Nanobody variants against a carboxymuconolactone decarboxylase-like protein

A methionine, set in a helix between a proline one turn back and a tyrosine one turn ahead, marked the site on this target, a carboxymuconolactone decarboxylase-like domain-containing protein.

The target sequence was: MLKARMKNPAMVIPDVMQPIYALIGAVKKSGVPARTLELVHLRASQINGCGFCVDIGAREMKKAGETDERVFAVAAWRETPYFTDAERAALALAEAATRLSDRADPVPDDVWEEAARHYDEPALAALTLQIALTNLFNRFNVTTRQIAGSARLDARAENR

The starting nanobody was: EVQLVESGGGLVQPGGSLRLSCAASGRTISDYLMAWYRQAPGKGRELVAGILLSGGTIYADSVKGRFTISRDNAKNTLYLQMNSLRPEDTAVYYCAAYRPQDVILFLTRGEYGGYWGQGTLVTVSS

Predicted complex (target, then binder):
């Protein structure tokens, strides 16, 4: 059986949860559609190989009413017809901002300018923060080997 | 697996106080992140407060300064002290427990995960 290396660092560090929760709240209040925030989360998590994050992200998208086609296609979104131009811009931004070490000028002007055509300054700030928070979660989970599926939900809670 | 039972709900006047209890059995709460959620009529569940194994706490903006989460590990019980109650605090209040590995689920989508009690109704009305 696969096993995590330790408890999630957010559970161990005494004062980390409230600031993270506040940052998540700030993103959710931004007016960026929740669907877009979920796409960004899933795509960044796929790039960073966070199995825990991908499992939770995909399941939560399905619970929110996303089609199989959209969930399955996020990893290869460029070659599918399932995403709006705004969503495609956010996905491109998420990929570039997650791959910062891959090249010089890691978020090129064409990626930024396309996102700016669809999102105003507050929304761009929120997307940037969502990407950063997702990368933070990916690093916590991957470094400590948090196992996908270990967060299986209590079916009783869902039935109420 | 952990079993959770809430108590202490009831009818209270605006400005009043209540203390909710959540008795746990099957497992010790010292091994879990513990939280209170609430669900008002026609609304989704929302986080009210959470407490870590280390004692660190988290509160919704709407309750900061009025509500206090605490735990008594010897009694295996979680508490929510609710002061200065307002009509908008009216809801069913739920106790929830999360495994340490599930902290990010808790922070992002806690209403869809964890182990839950049956809830206790709090009504704040004149």
């Amino acid at each position: 059986m696969l096993k995590a290396r330790m408890k999630n660092p957010a559970m161990v560090i005494p004062d980390v949860m409230q600031p993270i929760y506040a940052l998540i709240g700030a993103v959710k209040k931004s007016g960026v559609p929740a669907r877009t925030l979920e796409l960004v989360h899933l795509r960044a998590s796929q790039i960073n190989g966070c199995g825990f994050c991908v499992d939770i992200g995909a399941r939560e998208m399905k619970k929110a009413g996303e089609t199989d086609e959209r969930v399955f296609a996020v990893a290869a979104w460029r070659e599918t017809p399932y995403f709006t131009d705004a969503e495609r811009a956010a996905l491109a931004l998420a990929e570039a901002a997650t791959r910062l070490s891959d090249r010089a000028d890691p978020v090129p002007d064409d990626v930024w300018e396309e996102a700016a055509r669809h999102y105003d300054e507050p929304a761009l700030a929120a997307l940037t923060l969502q990407i950063a928070l997702t990368n933070l979660f990916n690093r916590f989970n991957v470094t400590t080997r948090q196992i996908a599926g270990s967060a299986r939900l209590d079916a009783r809670a869902e039935n109420r | 697996e952990v079993q959770l039972v809430e108590s202490g709900g009831g009818l209270v006047q605006p400005g009043g106080s209540l203390r909710l209890s959540c008795a746990a059995s099957g497992r010790t709460i010292s091994d879990y992140l513990m939280a209170w959620y609430r669900q008002a009529p026609g609304k989704g569940r929302e986080l009210v407060a959470g407490i870590l194994l280390s004692g660190g706490t988290i509160y919704a903006d709407s309750v900061k300064g009025r509500f206090t989460i605490s735990r008594d590990n010897a009694k295996n019980t979680l508490y929510l002290q609710m002061n200065s109650l307002r009509p908008e605090d009216t809801a069913v209040y739920y106790c929830a427990a999360y495994r340490p590995q599930d902290v990010i689920l808790f922070l992002t989508r806690g209403e869809y995960g964890g182990y839950w009690g049956q809830g206790t109704l709090v009504t704040v009305s004149s």

Every effect described here rested on a model's rating of a predicted interface, so structures and outcomes alike were computed, not measured. Numbering ran sequentially along each chain, without an antibody scheme. Each variant carried changes to the binder and was compared with the parent sequence, the best design up to that point.

The first variant combined I58->R in CDR2 with P100->D in CDR3, and it underperformed in silico. Neither it nor the starting nanobody could be placed reliably on the target, so no contact explained the result.

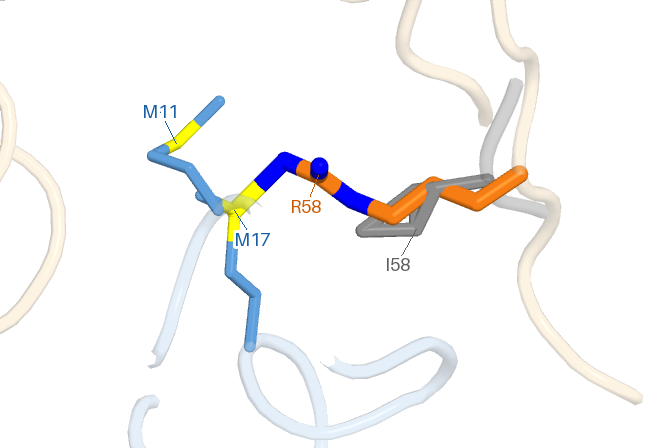
I58->R near target M11 and M17, with the old binder laid onto the new pose, the old side chain gray, the new one orange and target residues blue. Each close-up shows one of several predicted models, with close polar atoms joined by dashes; a bond that most other predictions lack is treated as absent in the text.

L53->P in CDR2 and D102->N in CDR3 together came out ahead in the prediction. A defined pose emerged, with binder P53 against target M11 and binder N102 grazing target F52. Proline may have stiffened its loop, or losing a negative charge may have helped, but neither change was isolated here. Both entered the parent sequence.

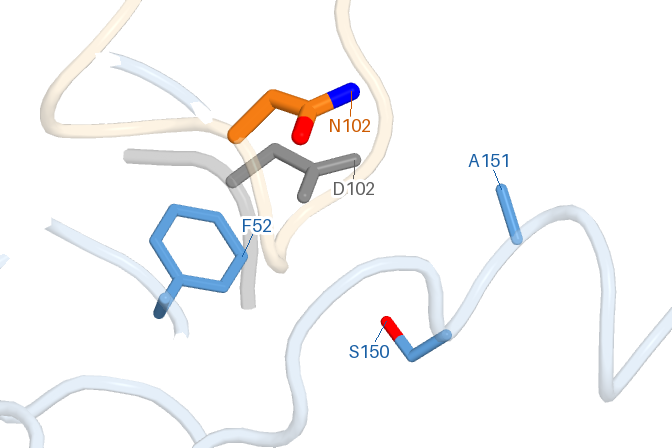
D102->N beside target F52, S150 and A151.

D31->S in CDR1 left the prediction about level. Serine gave up a salt bridge to target K7, and binder L52 lost contact with target P14, which suggested that the charge pair contributed little.

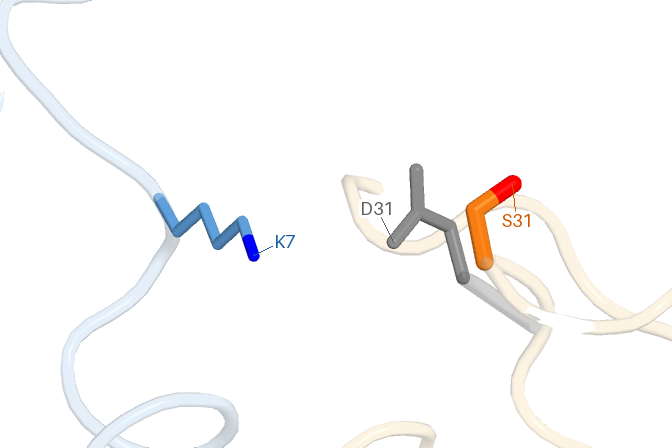
D31->S with target K7.

With R109->Y in CDR3, the calculation showed no preference. Arginine had formed a salt bridge with target E38 and leaned on E60. Tyrosine hydrogen-bonded to E38 and lay against target I56 and E60, while binder T108 left target F137. The gains and losses apparently cancelled.

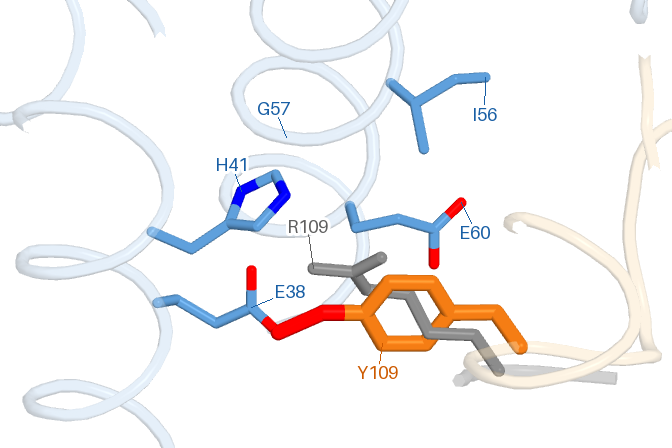
R109->Y among target E38, H41, I56 and E60.

R27->T in CDR1 performed about as well as the parent sequence in silico and was not kept. Neither side chain touched the target consistently in this pose.

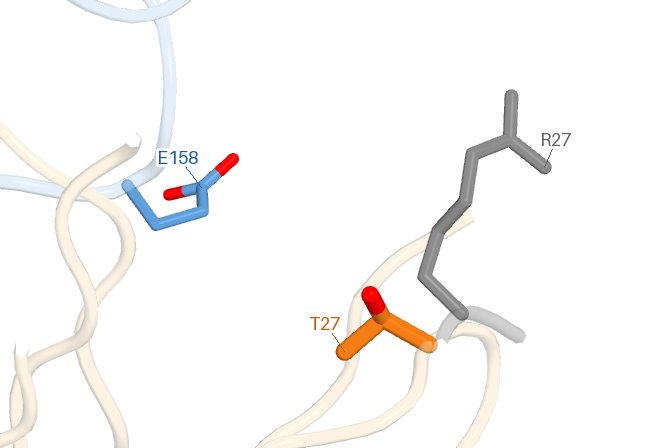
R27->T with target E158.

I104->R in CDR3 was favored by the calculation and carried forward. Isoleucine had only rested against target F137. Arginine kept that contact, and added a salt bridge to target E38 and a hydrogen bond to H41. Its greasy stem and charged tip plausibly suited a spot that was both aromatic and acidic. The pose also shifted: binder Q101 met target F52 and binder L107 met target I24, while binder L33, L52 and T108 each lost a contact. Binder R109 ended up near the similarly charged target K28.

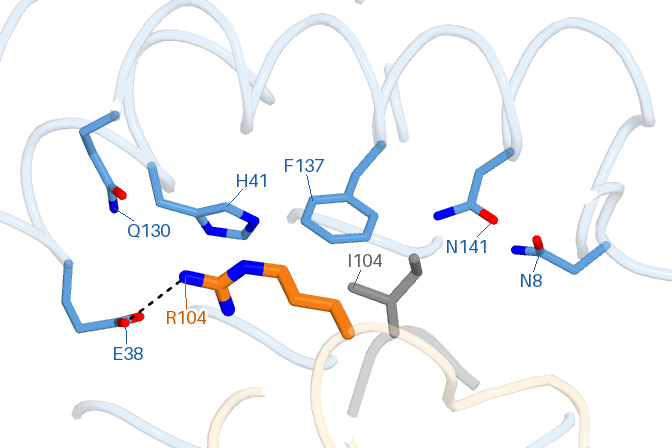
I104->R among target E38, H41 and F137.

The variant with G56->T in CDR2 outperformed the parent sequence in silico and replaced it. Glycine had made no lasting contact, whereas threonine reached target P14, probably covering part of its nonpolar ring. Elsewhere, binder R99 settled against target D154.

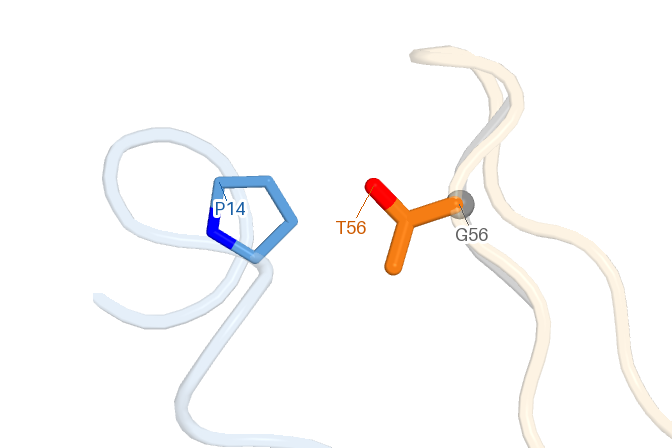
G56->T beside target P14.

G110->F in CDR3 came out far behind in the prediction. Glycine had only brushed target E60, and phenylalanine pressed against both E38 and E60. However, binder E111 lost its backbone hydrogen bond to E60, and binder Y112 lost packing on E60 and a hydrogen bond to target R152. The ring seemed to gain its contacts by displacing its neighbors.

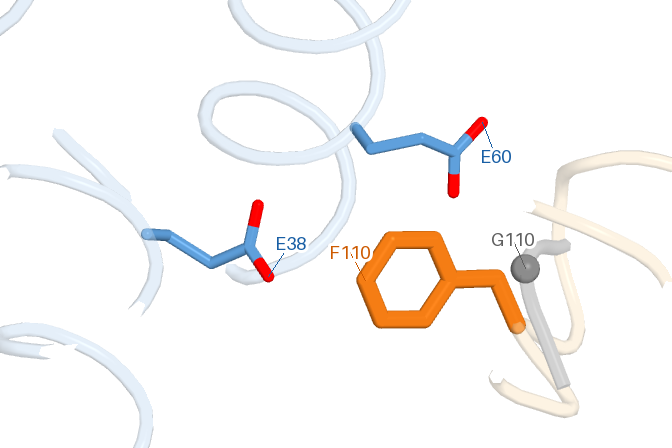
G110->F with target E38 and E60.

I58->Y in CDR2 was strongly disfavored by the calculation. Tyrosine kept isoleucine's contacts with target M17 and Q18, and both touched target P14 and hydrogen-bonded to its backbone. Binder R27, however, lost a salt bridge that it had by then formed with target E158. The local contacts did not explain so large a drop.

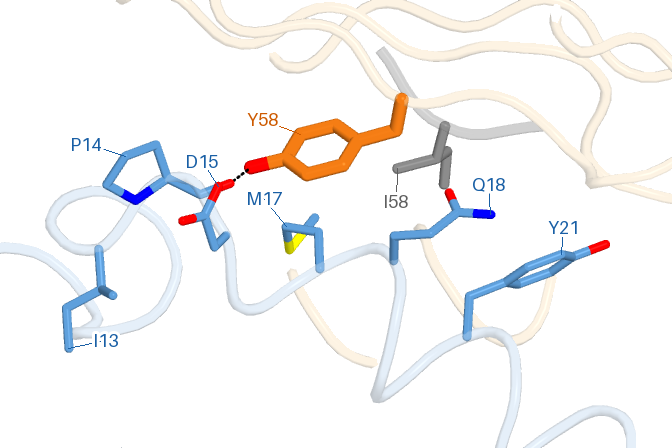
I58->Y among target P14, M17, Q18 and Y21.

Made together in CDR3, V103->M and L107->Y underperformed by a wide margin in silico. Valine had sat against target N8, A10 and M17, and leucine against target M17, I20, Y21 and I24. With both enlarged, no reliable pose remained. Crowding was a likely cause, though the blame could not be assigned to either change.

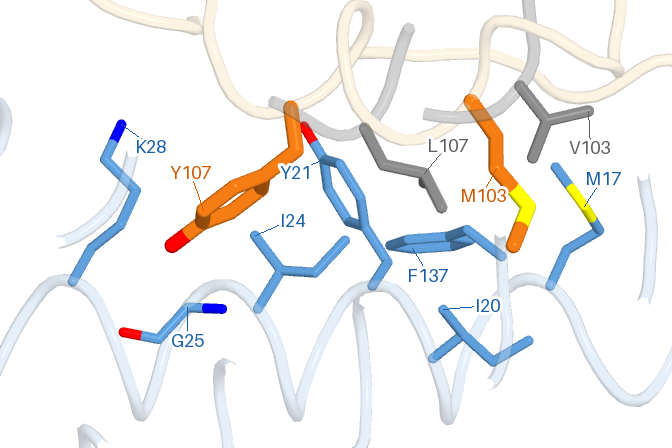
L107->Y and V103->M near target M17, I20, Y21 and I24.

L52->Y in CDR2 put the design far behind in the prediction. Leucine had touched target M11, P14 and M17, and tyrosine kept only P14 and M17. A flat ring with a polar tip perhaps fitted this nonpolar cluster less well than a branched chain.

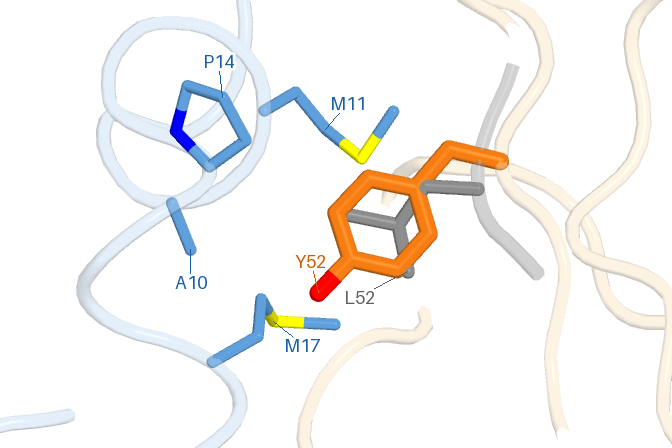
L52->Y among target M11, P14 and M17.

For L33->F in CDR1, the calculation was also heavily unfavorable. Phenylalanine retained leucine's contact with target M11 and added M17. The contacts gave no reason for the loss, although the ring may have been too bulky.

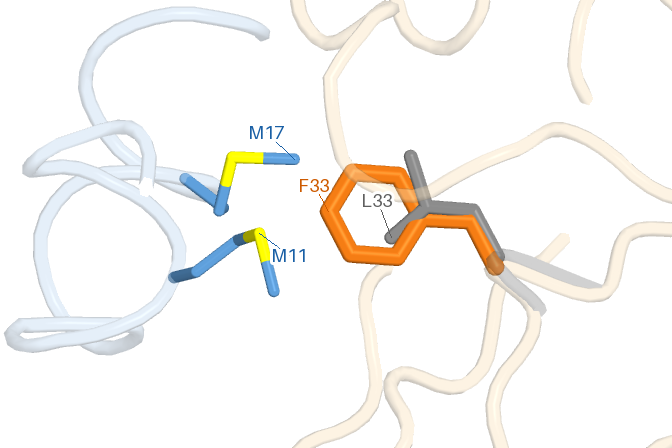
L33->F with target M11 and M17.

Q101->M in CDR3 underperformed in silico. Methionine stayed on target F52 and reached A151, but could not reproduce glutamine's hydrogen bond to target D154. Binder R27 also lost packing against target E158. A polar end therefore appeared useful at this position.

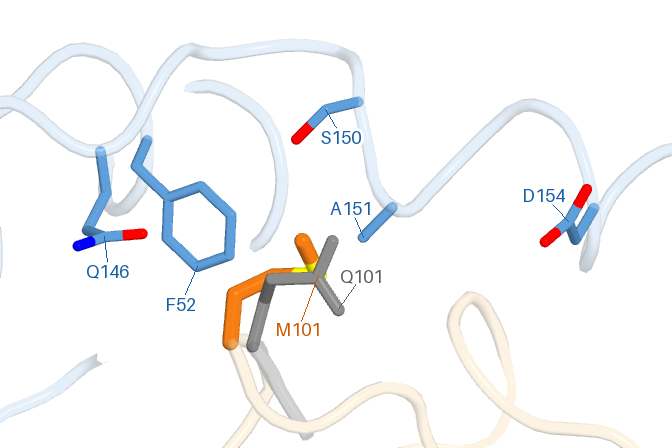
Q101->M among target F52, A151 and D154.

L107->M in CDR3 came out far behind in the prediction. Both side chains touched target M17, I20, Y21 and I24, yet the variant lost the salt bridge from binder R27 to target E158 and the packing of binder R99 on target D154. Leucine's branched shape may have seated the loop in a way that flexible methionine could not.

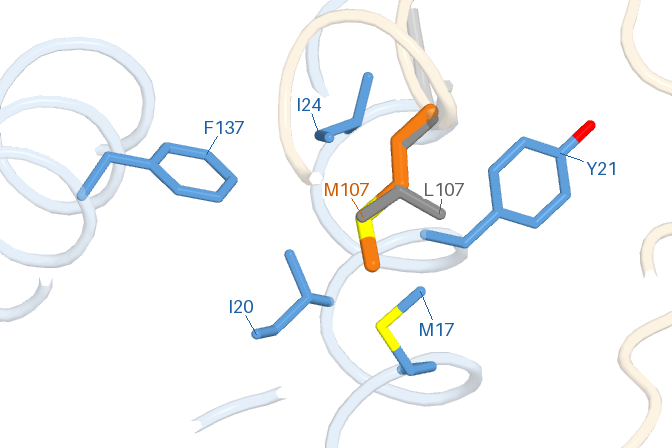
L107->M against target M17, I20, Y21 and I24.

R109->G in CDR3 was favored by the calculation and joined the parent sequence. Neither residue held a stable target contact in this pose, and binder L107 slipped off target M17, so the contacts did not explain the gain. With binder R104 now paired to target E38, R109 had possibly become a surplus positive charge.

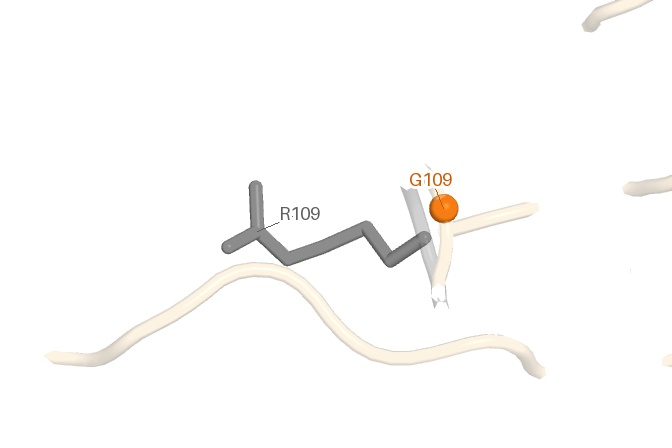
R109->G, with no target residue close enough to be drawn.

G110->N in CDR3 fell behind in the prediction. Asparagine hydrogen-bonded to target E60, which glycine had scarcely reached, and binder N102, L107 and Y112 gained contacts. But binder E111 and Y112 both lost backbone hydrogen bonds to E60. As with phenylalanine, a side chain here seemed to disturb the adjoining backbone.

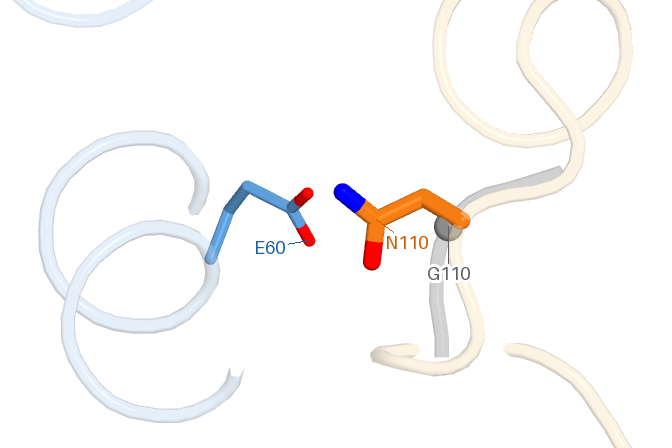
G110->N beside target E60.

P53->V in CDR2 was neither favored nor disfavored, and proline stayed. Valine lost proline's contact with target M11, while binder L107 regained target M17. Proline thus appeared dispensable in this background.

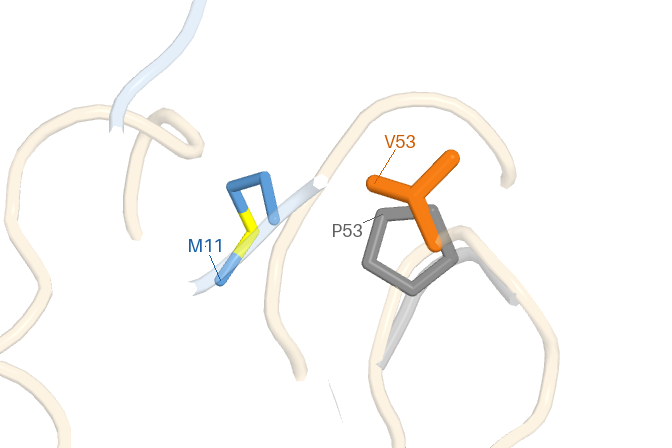
P53->V with target M11.

The CDR3 pair R104->K and Y112->R underperformed in silico. Lysine kept the salt bridge to target E38 and the packing on H41 and F137, but lost the hydrogen bond to H41. Tyrosine had lain across target I56, R59, K63 and R152, whereas its replacement only skimmed target E60, K63 and E158. Contacts shifted elsewhere too, including a new salt bridge from binder E111 to K63. Either change could have caused the decline.

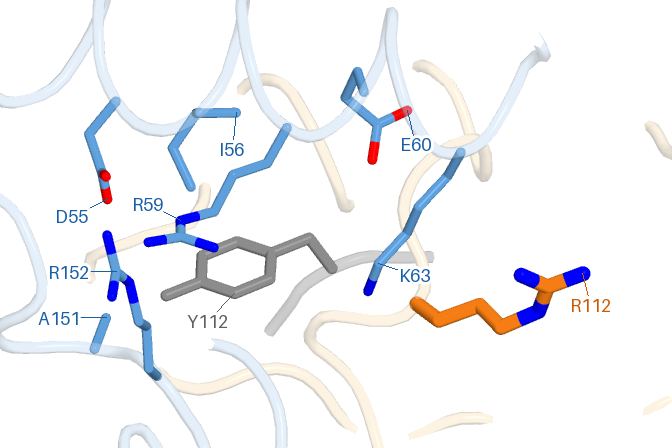
Y112->R among target I56, R59, E60, K63 and R152.

The best design overall carried L53->P, G56->T, D102->N, I104->R and R109->G. It came out far ahead of the start in the prediction, with a confidently modelled interface.

Its sequence was: EVQLVESGGGLVQPGGSLRLSCAASGRTISDYLMAWYRQAPGKGRELVAGILPSGTTIYADSVKGRFTISRDNAKNTLYLQMNSLRPEDTAVYYCAAYRPQNVRLFLTGGEYGGYWGQGTLVTVSS

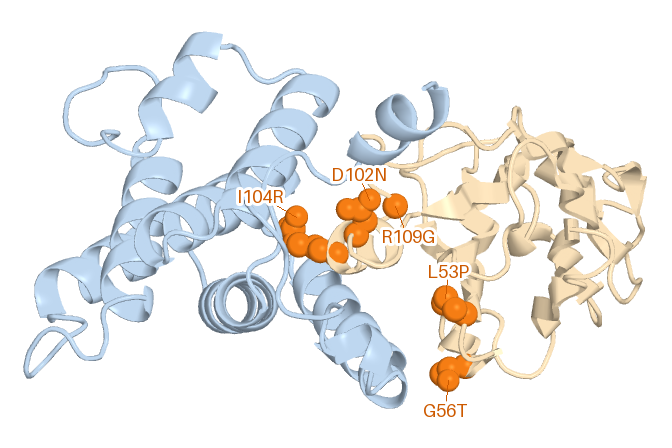
The whole final complex, with the target pale blue, the binder pale orange and side chains that differ from the start as orange spheres.

Against the target's largely nonpolar face of M11, P14, M17, I20, Y21 and I24, the predictions favored compact, branched side chains: binder L33, L52, T56, I58, V103 and L107. On the more charged side, they favored binder R104 spanning target E38, H41 and F137, a polar Q101 beside target F52, and glycines at binder positions 109 and 110. The best model also laid binder Y112 across target I56 and R59, and paired binder R99 with target D154 and E158. The calculations disfavored aromatic rings at binder positions 33, 52 and 58, methionine at 101 or 107, and either side chain tried at 110, even where these added local contacts.